# Nanobody designs against an anti-sigma factor antagonist

The target is an anti-sigma factor antagonist from Carbonactinospora thermoautotrophica.

Target sequence: MATVRSRGRGLAVVSVHGELDLSTAPQLRLLLCETIALARRDGPPTVVVDLADVPFADISGLDAVAGVVPAVRACGGRLRVARATPQIRRLLDLVPMPALLPLYDEVEQALEVV

Starting nanobody, numbered sequentially along the chain: QVQLVETGGGLVQAGGSLRLSCAASGNIASINTMGWYRQAPGKQRELVAAIFSLGVKLYADSVQGRFTISRDNAKNAVYLQMNSLTPEDTAVYFCNALNAFAELGGGEEDYWGQGTQVTVSS

Modelled complex:
């Protein structure tokens, strides 16, 4: 599943738990869209997806996250990824989307970048 | 084309409880996020609580542990249980309903109720 924390001023953290794959991707995409829509009311949204508790992801799961990027950019916001596991980092090296999903070592680092 | 009706506001002593209700009607099929905002005199409107379509809940830090949001999808209603109220909770409380996809891609955005007054006396 996932939890959502608002930090105000358009900042939110979505902490994903468990595997990120074809079966979980639609729910995560919906949750991310709802998070972005709520966050944008306080300013341009910055949403950090925290993957520390995601031991495994496949391409379908990562596509759900990346697929939200055009919509968030349309409202002047940003989508960032924090604490990706080694498995997820290796998967992201195999696909040409790193520019769409900036990776950070820590959640607070991803929230503070201007 | 969405109407929101709040009920349950009123006057209560500090330490007391109130339950706010908000019923949605009209073209509600596209509504996915509902919540409560409040505005105290001289302050900006602030988020109190929200509930997402999949049941994920979000609370302002100032109400965490005291307020509980819940949703009845069959009735298209959202509720706010407010416990341990203090005078600082005094505000007009507004129900909000949101089409998250419209906010990101156009179409109908969001809807607001007229508000219900909550007054907490010391």

All structures and shifts in binding described here are computed predictions, not measurements.

## Design 1: D110L

Asp110, in the nanobody's CDR3, forms a salt bridge with the target's Arg41. What's the predicted binding verdict on D110L?

Unfavorable: weaker binding. Leucine still rests against Arg41 but cannot pair with its charge, which probably explains the loss. The nanobody's Val56 also loses contact with the target's Val4. The starting nanobody remains the parent sequence, on which the next change is made.

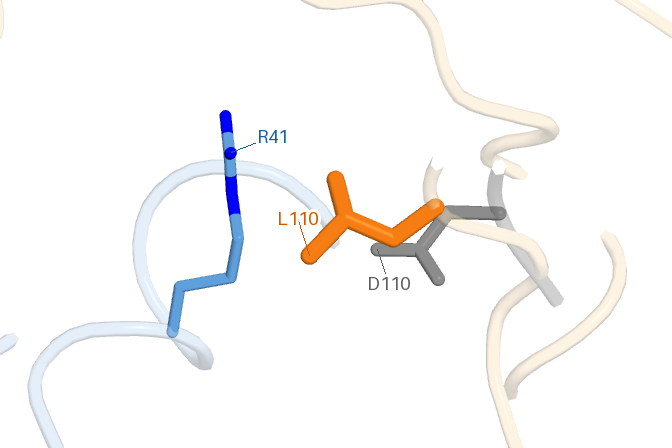
D110L beside the target's Arg41, with the old side chain gray, the new one orange and target residues blue. These views use one predicted model apiece and draw its polar contacts as dashes; some don't hold up in repeat predictions, and the text doesn't count them.

## Design 2: F52K

Phe52, in CDR2, lies among the target's Val4, Leu31, Glu34 and Leu38, between a strand and a helix. Is predicted binding with F52K tighter, looser or the same?

Much looser, and the complex cannot be modelled reliably. Despite the nearby glutamate, this patch is mostly hydrophobic and probably a costly place to bury a charge. Phe52 stays.

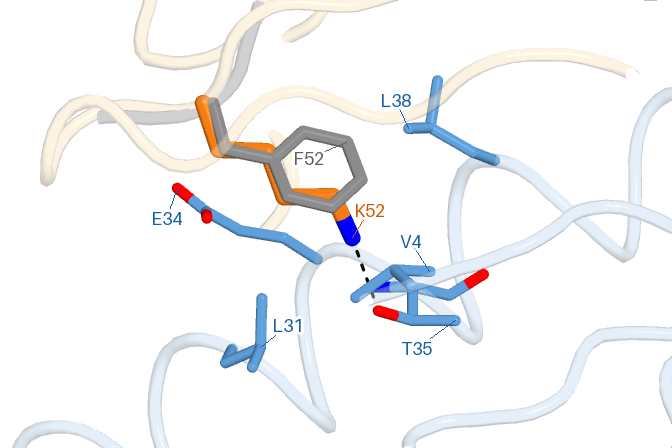
F52K with the target's Val4, Leu31, Glu34, Thr35 and Leu38.

## Design 3: F52I

Would F52I, which swaps the same ring for a branched hydrophobic side chain, disrupt binding?

Yes, binding is predicted to weaken. Isoleucine keeps the target's Leu31 and Glu34 but misses Val4 and Leu38, so it appears too small for the site. The nanobody also loses the hydrogen bond from Thr33 to Glu34 and the contact of Val56 with Val4. Its Tyr59 and Asp61 gain backbone hydrogen bonds to the target's Ser6, and Asp61 a salt bridge to Arg7, but these do not compensate. The change is dropped.

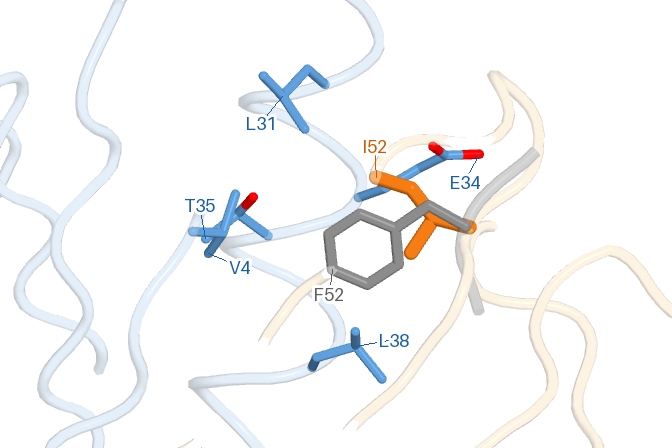
F52I with the target's Val4, Leu31, Glu34, Thr35 and Leu38.

## Design 4: L58V

Leu58, in CDR2, lies along the target's strand at Val4, Arg5 and Ser6. How does L58V fare?

Favorably: stronger predicted binding. Valine keeps Val4 and Ser6, gives up Arg5 and reaches the target's Leu38. The nanobody's Leu47 and Ala50 now meet Leu38 too, although Phe52 loses Val4. The shorter side chain may let this face settle closer to the helix. This becomes the parent sequence.

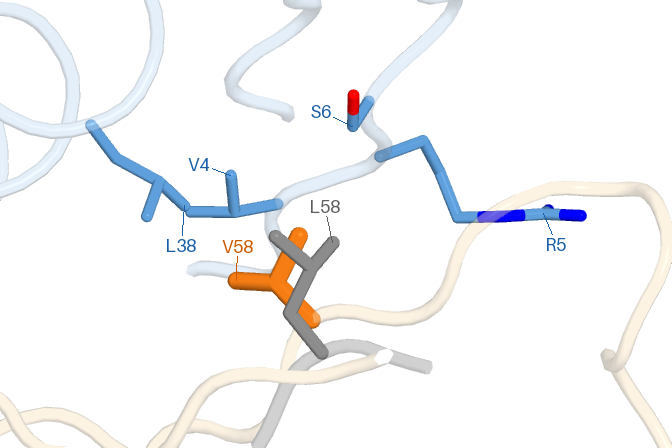
L58V with the target's Val4, Arg5, Ser6 and Leu38.

## Design 5: L54Y

Leu54, in CDR2, rests on Gln27 and Leu30 of the target's helix. Does L54Y make binding tighter, looser or no different?

Tighter, in the prediction. Tyrosine touches the same residues, and its broad ring plausibly covers them better. The nanobody's Asn32 also gains contact with the target's Glu34, and its Ala100 with Cys33. The parent sequence now carries L54Y/L58V.

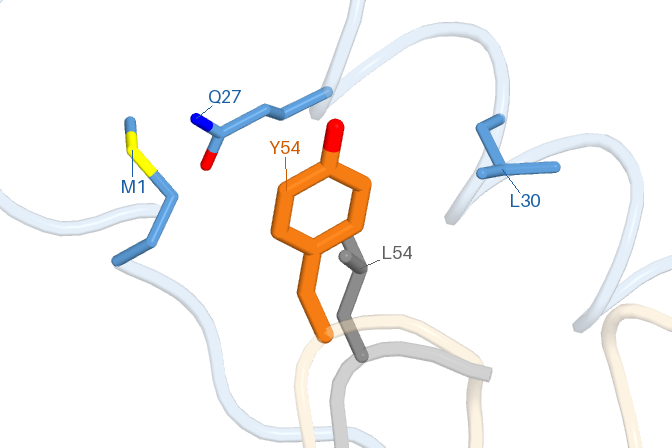
L54Y with the target's Met1, Gln27 and Leu30.

## Design 6: Y54S/V58I

In CDR2, Tyr54 covers the target's Gln27 and Leu30, while Val58 meets Val4, Ser6 and Leu38. Would Y54S/V58I disrupt binding?

Yes, the computed binding is weaker. Serine only grazes the target's Leu31, isoleucine keeps just Val4, and the nanobody's Leu47 leaves Leu38. Both positions lose packing, so the cost cannot be assigned to either alone. Neither change is kept.

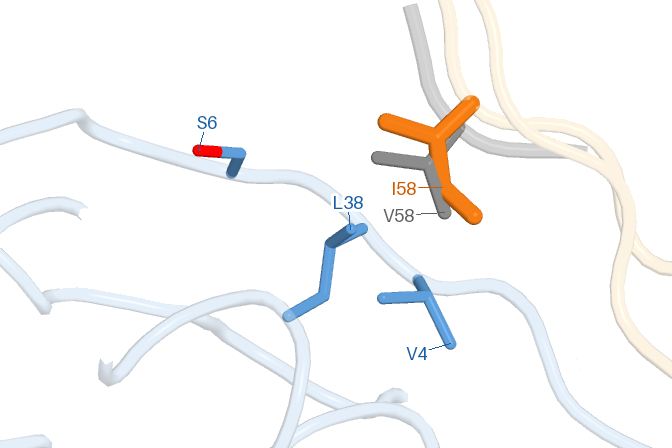
V58I with the target's Val4, Ser6 and Leu38.

## Design 7: F101L/L104F

In CDR3, Phe101 contacts the target's Leu30, and Leu104 only brushes Ala71. What's the predicted verdict on F101L/L104F?

Indifferent: no real change. Leu101 meets the target's Leu30 and Cys33, and Phe104 meets Cys33 and Ala71, while the nanobody's Asn32 loses Glu34. This surface seems to accept either arrangement of hydrophobic side chains. The parent sequence stands.

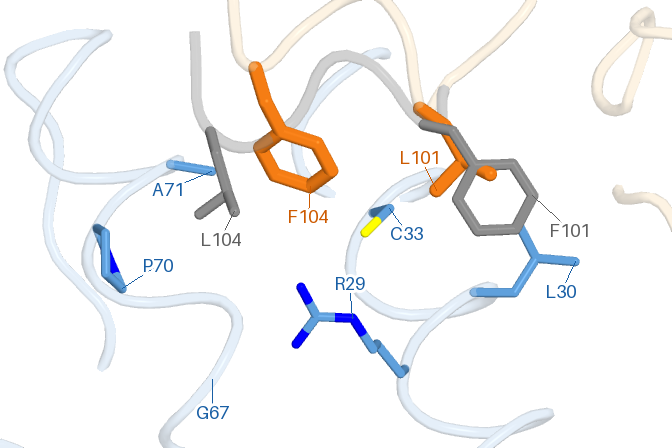
F101L/L104F with target residues including Leu30, Cys33 and Ala71.

## Design 8: F52N/A100T

Phe52 now sits against the target's Leu31, Glu34, Thr35 and Leu38, and Ala100 of CDR3 against Cys33 and Glu34. Tighter, looser or the same with F52N/A100T?

Far looser, as predicted, with no dependable bound structure. Given the earlier results at position 52, losing the ring is a likely cause, but A100T is not tested alone and may contribute. Both are dropped.

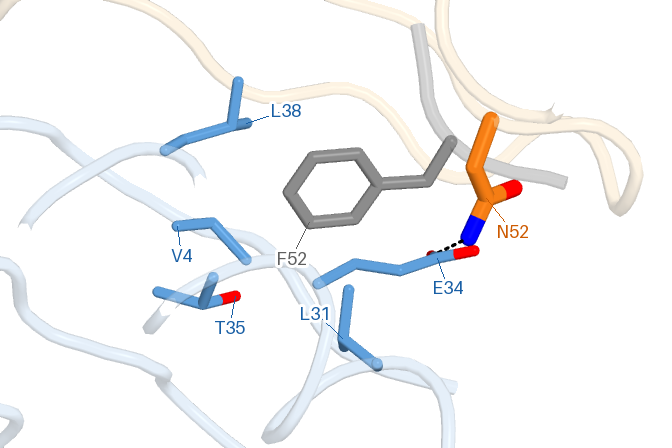
F52N with the target's Val4, Leu31, Glu34, Thr35 and Leu38.

## Design 9: V58M

The nanobody's Val58 touches the target's Val4, Ser6 and Leu38. Would V58M disrupt binding?

Yes, weaker binding is expected. Methionine keeps Val4 and Ser6, but Leu38 loses contact with this position and with the nanobody's Leu47 and Ala50. Asn32 also leaves the target's Glu34. The bonds to Ser6 and Arg7 seen with F52I return, again without a net benefit. Like leucine, methionine may be too long to let this face close on Leu38. Val58 stays.

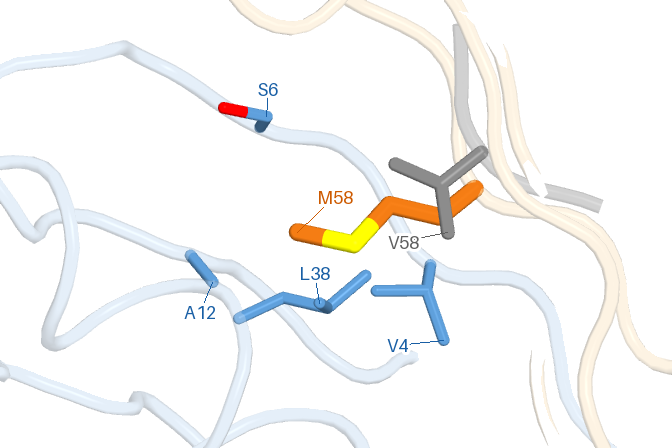
V58M with the target's Val4, Ser6, Ala12 and Leu38.

## Design 10: E108A

Glu108, in CDR3, has no lasting contact with the target. What's the binding verdict on E108A?

Indifferent: the prediction hardly moves. Alanine finds no steady partner either, suggesting that this charge contributes little. The change is not kept.

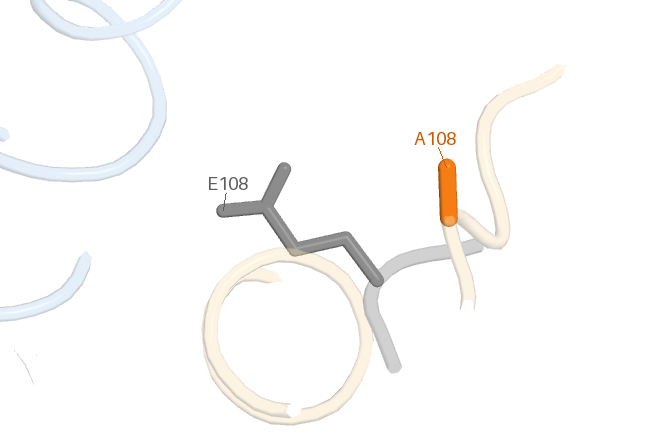
E108A, with the old nanobody laid onto the new pose and no target residue near enough to draw.

## Design 11: Y54D

The nanobody's Tyr54 lies over the target's Gln27 and Leu30. Does Y54D tighten binding, loosen it or leave it alone?

It is predicted to loosen it greatly, and the nanobody's placement becomes uncertain. Aspartate offers little hydrophobic surface for Leu30, and the target's nearby Glu34 may repel it. Tyr54 stays.

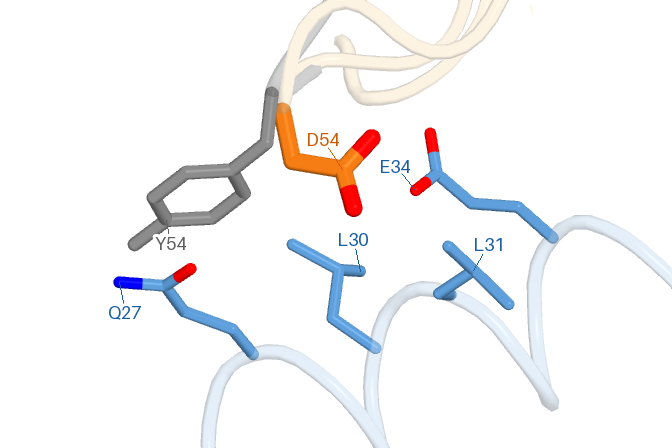
Y54D laid onto the earlier design's pose, with the target's Gln27, Leu30, Leu31 and Glu34.

## Design 12: F52K

With L54Y/L58V in place, Phe52 contacts the target's Leu31, Glu34, Thr35 and Leu38. Would F52K disrupt binding in this setting?

Yes, severely in the prediction, and again no trustworthy pose emerges. Better packing nearby apparently cannot offset a charge in place of the ring. The parent sequence is unchanged.

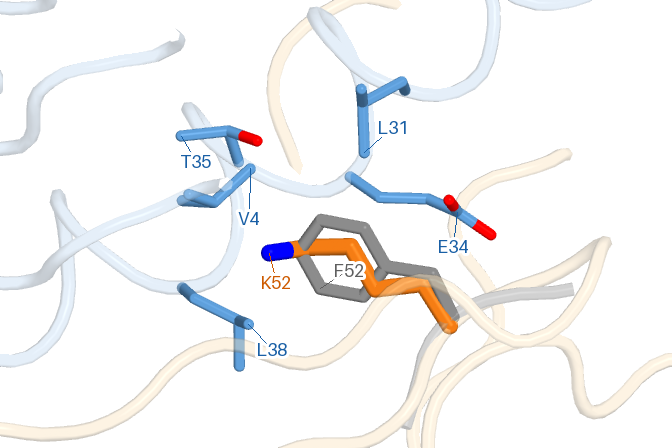
F52K with the target's Val4, Leu31, Glu34, Thr35 and Leu38.

## Design 13: F101L

Phe101 of CDR3 rests on the target's Leu30. What's the verdict on F101L alone?

Indifferent: about the same predicted binding. Leucine holds Leu30 and adds Cys33, while the nanobody's Ala100 loses Cys33. A ring seems unnecessary here, though removing it gains nothing, so Phe101 stays.

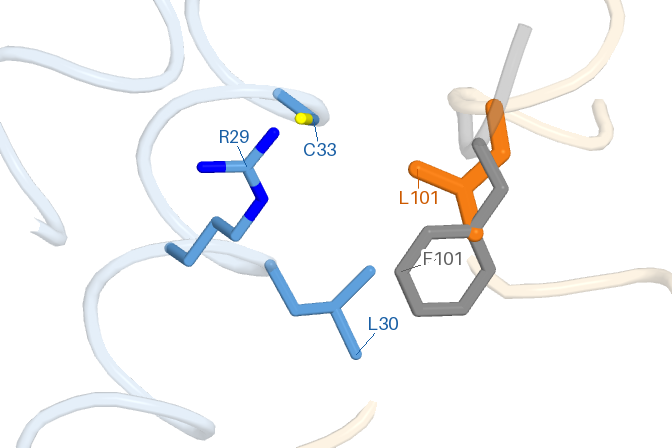
F101L with the target's Arg29, Leu30 and Cys33.

## Design 14: N32R

Asn32, in CDR1, sits against the target's Leu30 and Glu34. Is binding with N32R tighter, looser or the same?

Much looser, by prediction. Arginine forms no salt bridge and only skims Glu34. In CDR3, Ala100 loses the target's Cys33 and Glu34, and Phe101 loses Leu30. The long side chain probably crowds that loop off the helix, and a new contact between the nanobody's Trp112 and the target's Arg41 does not make up for it. The change is dropped.

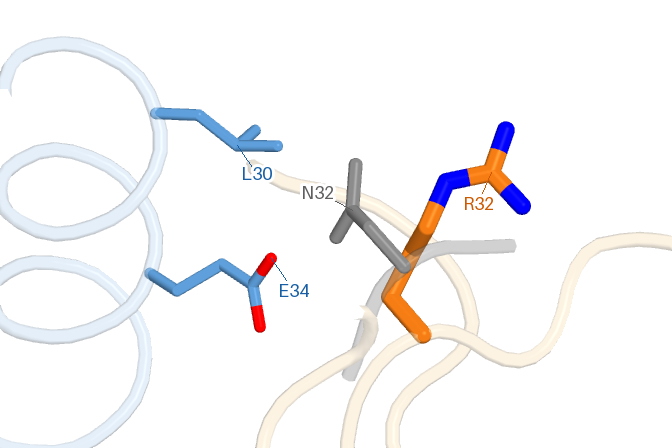
N32R with the target's Leu30 and Glu34.

## Design 15: A50Y

Ala50, in CDR2, touches the target's Leu38. Would A50Y disrupt binding?

Yes, modelled binding weakens. Tyrosine still meets Leu38, but the nanobody's Val58 no longer does, and its Asn32 leaves Glu34. The framework's Tyr37 switches its hydrogen bond from the target's Arg41 to Asp42, and Gln64 picks up the target's Arg5. The ring appears too bulky and shifts the interface. Ala50 stays.

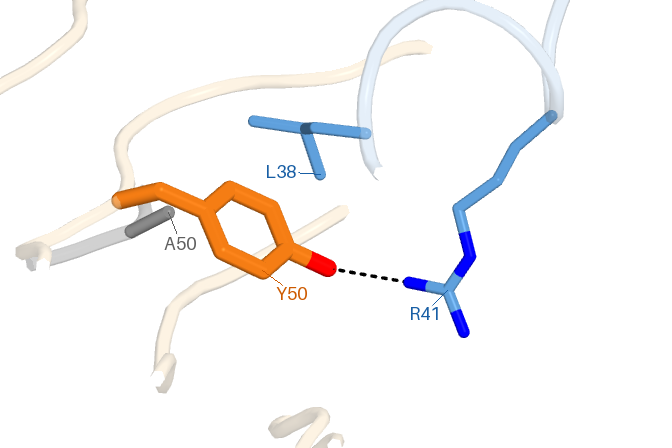
A50Y with the target's Leu38 and Arg41.

## Design 16: K57F

Lys57, in CDR2, makes only glancing contact with the target's Val4. What's the predicted verdict on K57F?

Unfavorable: much weaker binding. Phenylalanine touches Val4 just as lightly, and the nanobody's Asn32 loses the target's Glu34. These contacts do not explain so large a drop. Lys57 stays.

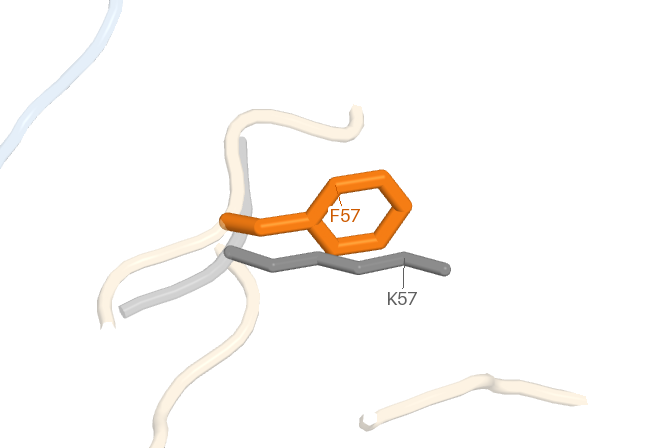
K57F, with no target residue near enough to draw.

## Design 17: G106S

Gly106, in CDR3, makes no steady contact with the target. Tighter, looser or the same with G106S?

About the same, as computed. Serine does not engage the target either, and the loop seems to have room for it. The parent sequence stands.

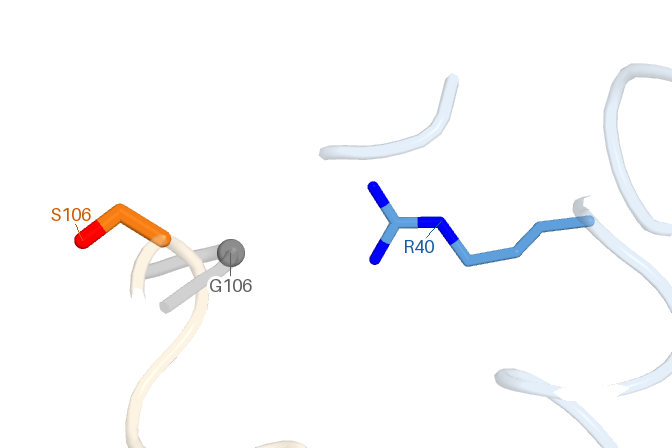
G106S with the target's Arg40.

## Design 18: I28T/N32T

In CDR1, Ile28 has no persistent target contact, while Asn32 meets the target's Leu30 and Glu34. Would I28T/N32T disrupt binding?

No, it is predicted to enhance binding. Thr28 stays clear of the target, and Thr32 keeps Leu30 and Glu34. A compact threonine may fit this spot well, but the contacts show no clear reason for the gain, and neither change is tested alone. Both are kept.

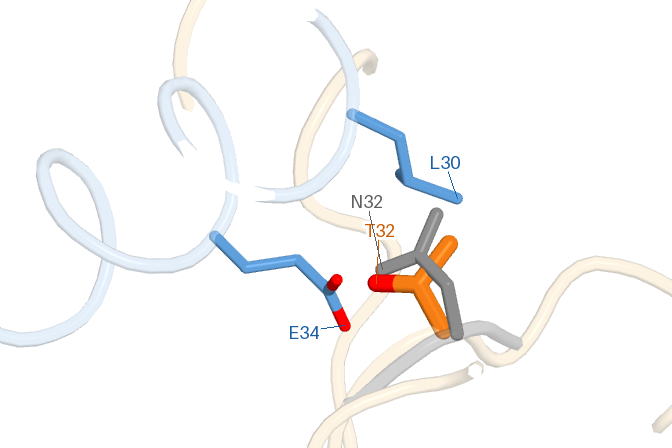
N32T with the target's Leu30 and Glu34.

## What does this target want from a binder?

The best design carries I28T/N32T/L54Y/L58V. It is predicted to bind far better than the starting nanobody, through a confidently modelled interface.

Final sequence: QVQLVETGGGLVQAGGSLRLSCAASGNTASITTMGWYRQAPGKQRELVAAIFSYGVKVYADSVQGRFTISRDNAKNAVYLQMNSLTPEDTAVYFCNALNAFAELGGGEEDYWGQGTQVTVSS

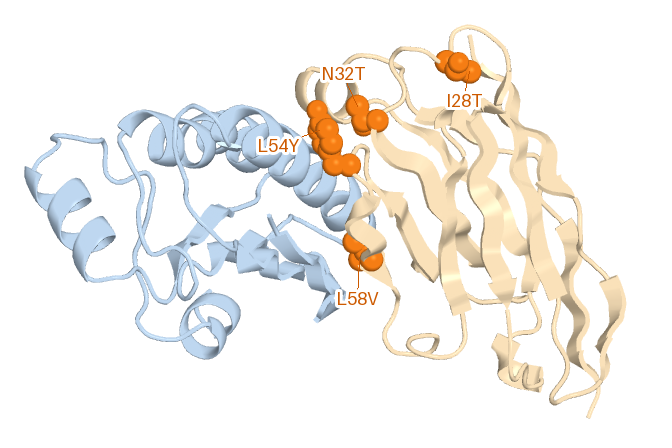
The final complex, with the target pale blue, the nanobody pale orange and the side chains that differ from the start as orange spheres.

The predictions favor close hydrophobic packing by CDR2 on the target's helix and neighboring strand. Phe52 is central, spanning the target's Val4, Leu31, Glu34, Thr35 and Leu38, and no replacement tried matches it. Position 54 does best with tyrosine over Gln27 and Leu30. Around the target's Leu38, small side chains are preferred: alanine at 50 and valine at 58.

Polar contacts gather on the target's Glu34, hydrogen-bonded by the nanobody's Thr33 and Ser53, and on Arg41, held by Tyr37, Asn96 and Asp110. Of these nanobody residues only Asp110 is varied, and the prediction favors keeping its charge. Position 32 suits a compact side chain. In CDR3, positions 101 and 104 accept the leucine and phenylalanine swaps tried, while the changes at 106 and 108 matter little.

The predictions argue against lysine or isoleucine at 52, aspartate at 54, arginine at 32, extra bulk at 50 or 58, and, for unclear reasons, phenylalanine at 57. New bonds to the target's Ser6 and Arg7 appear to be a poor trade for packing around Leu38.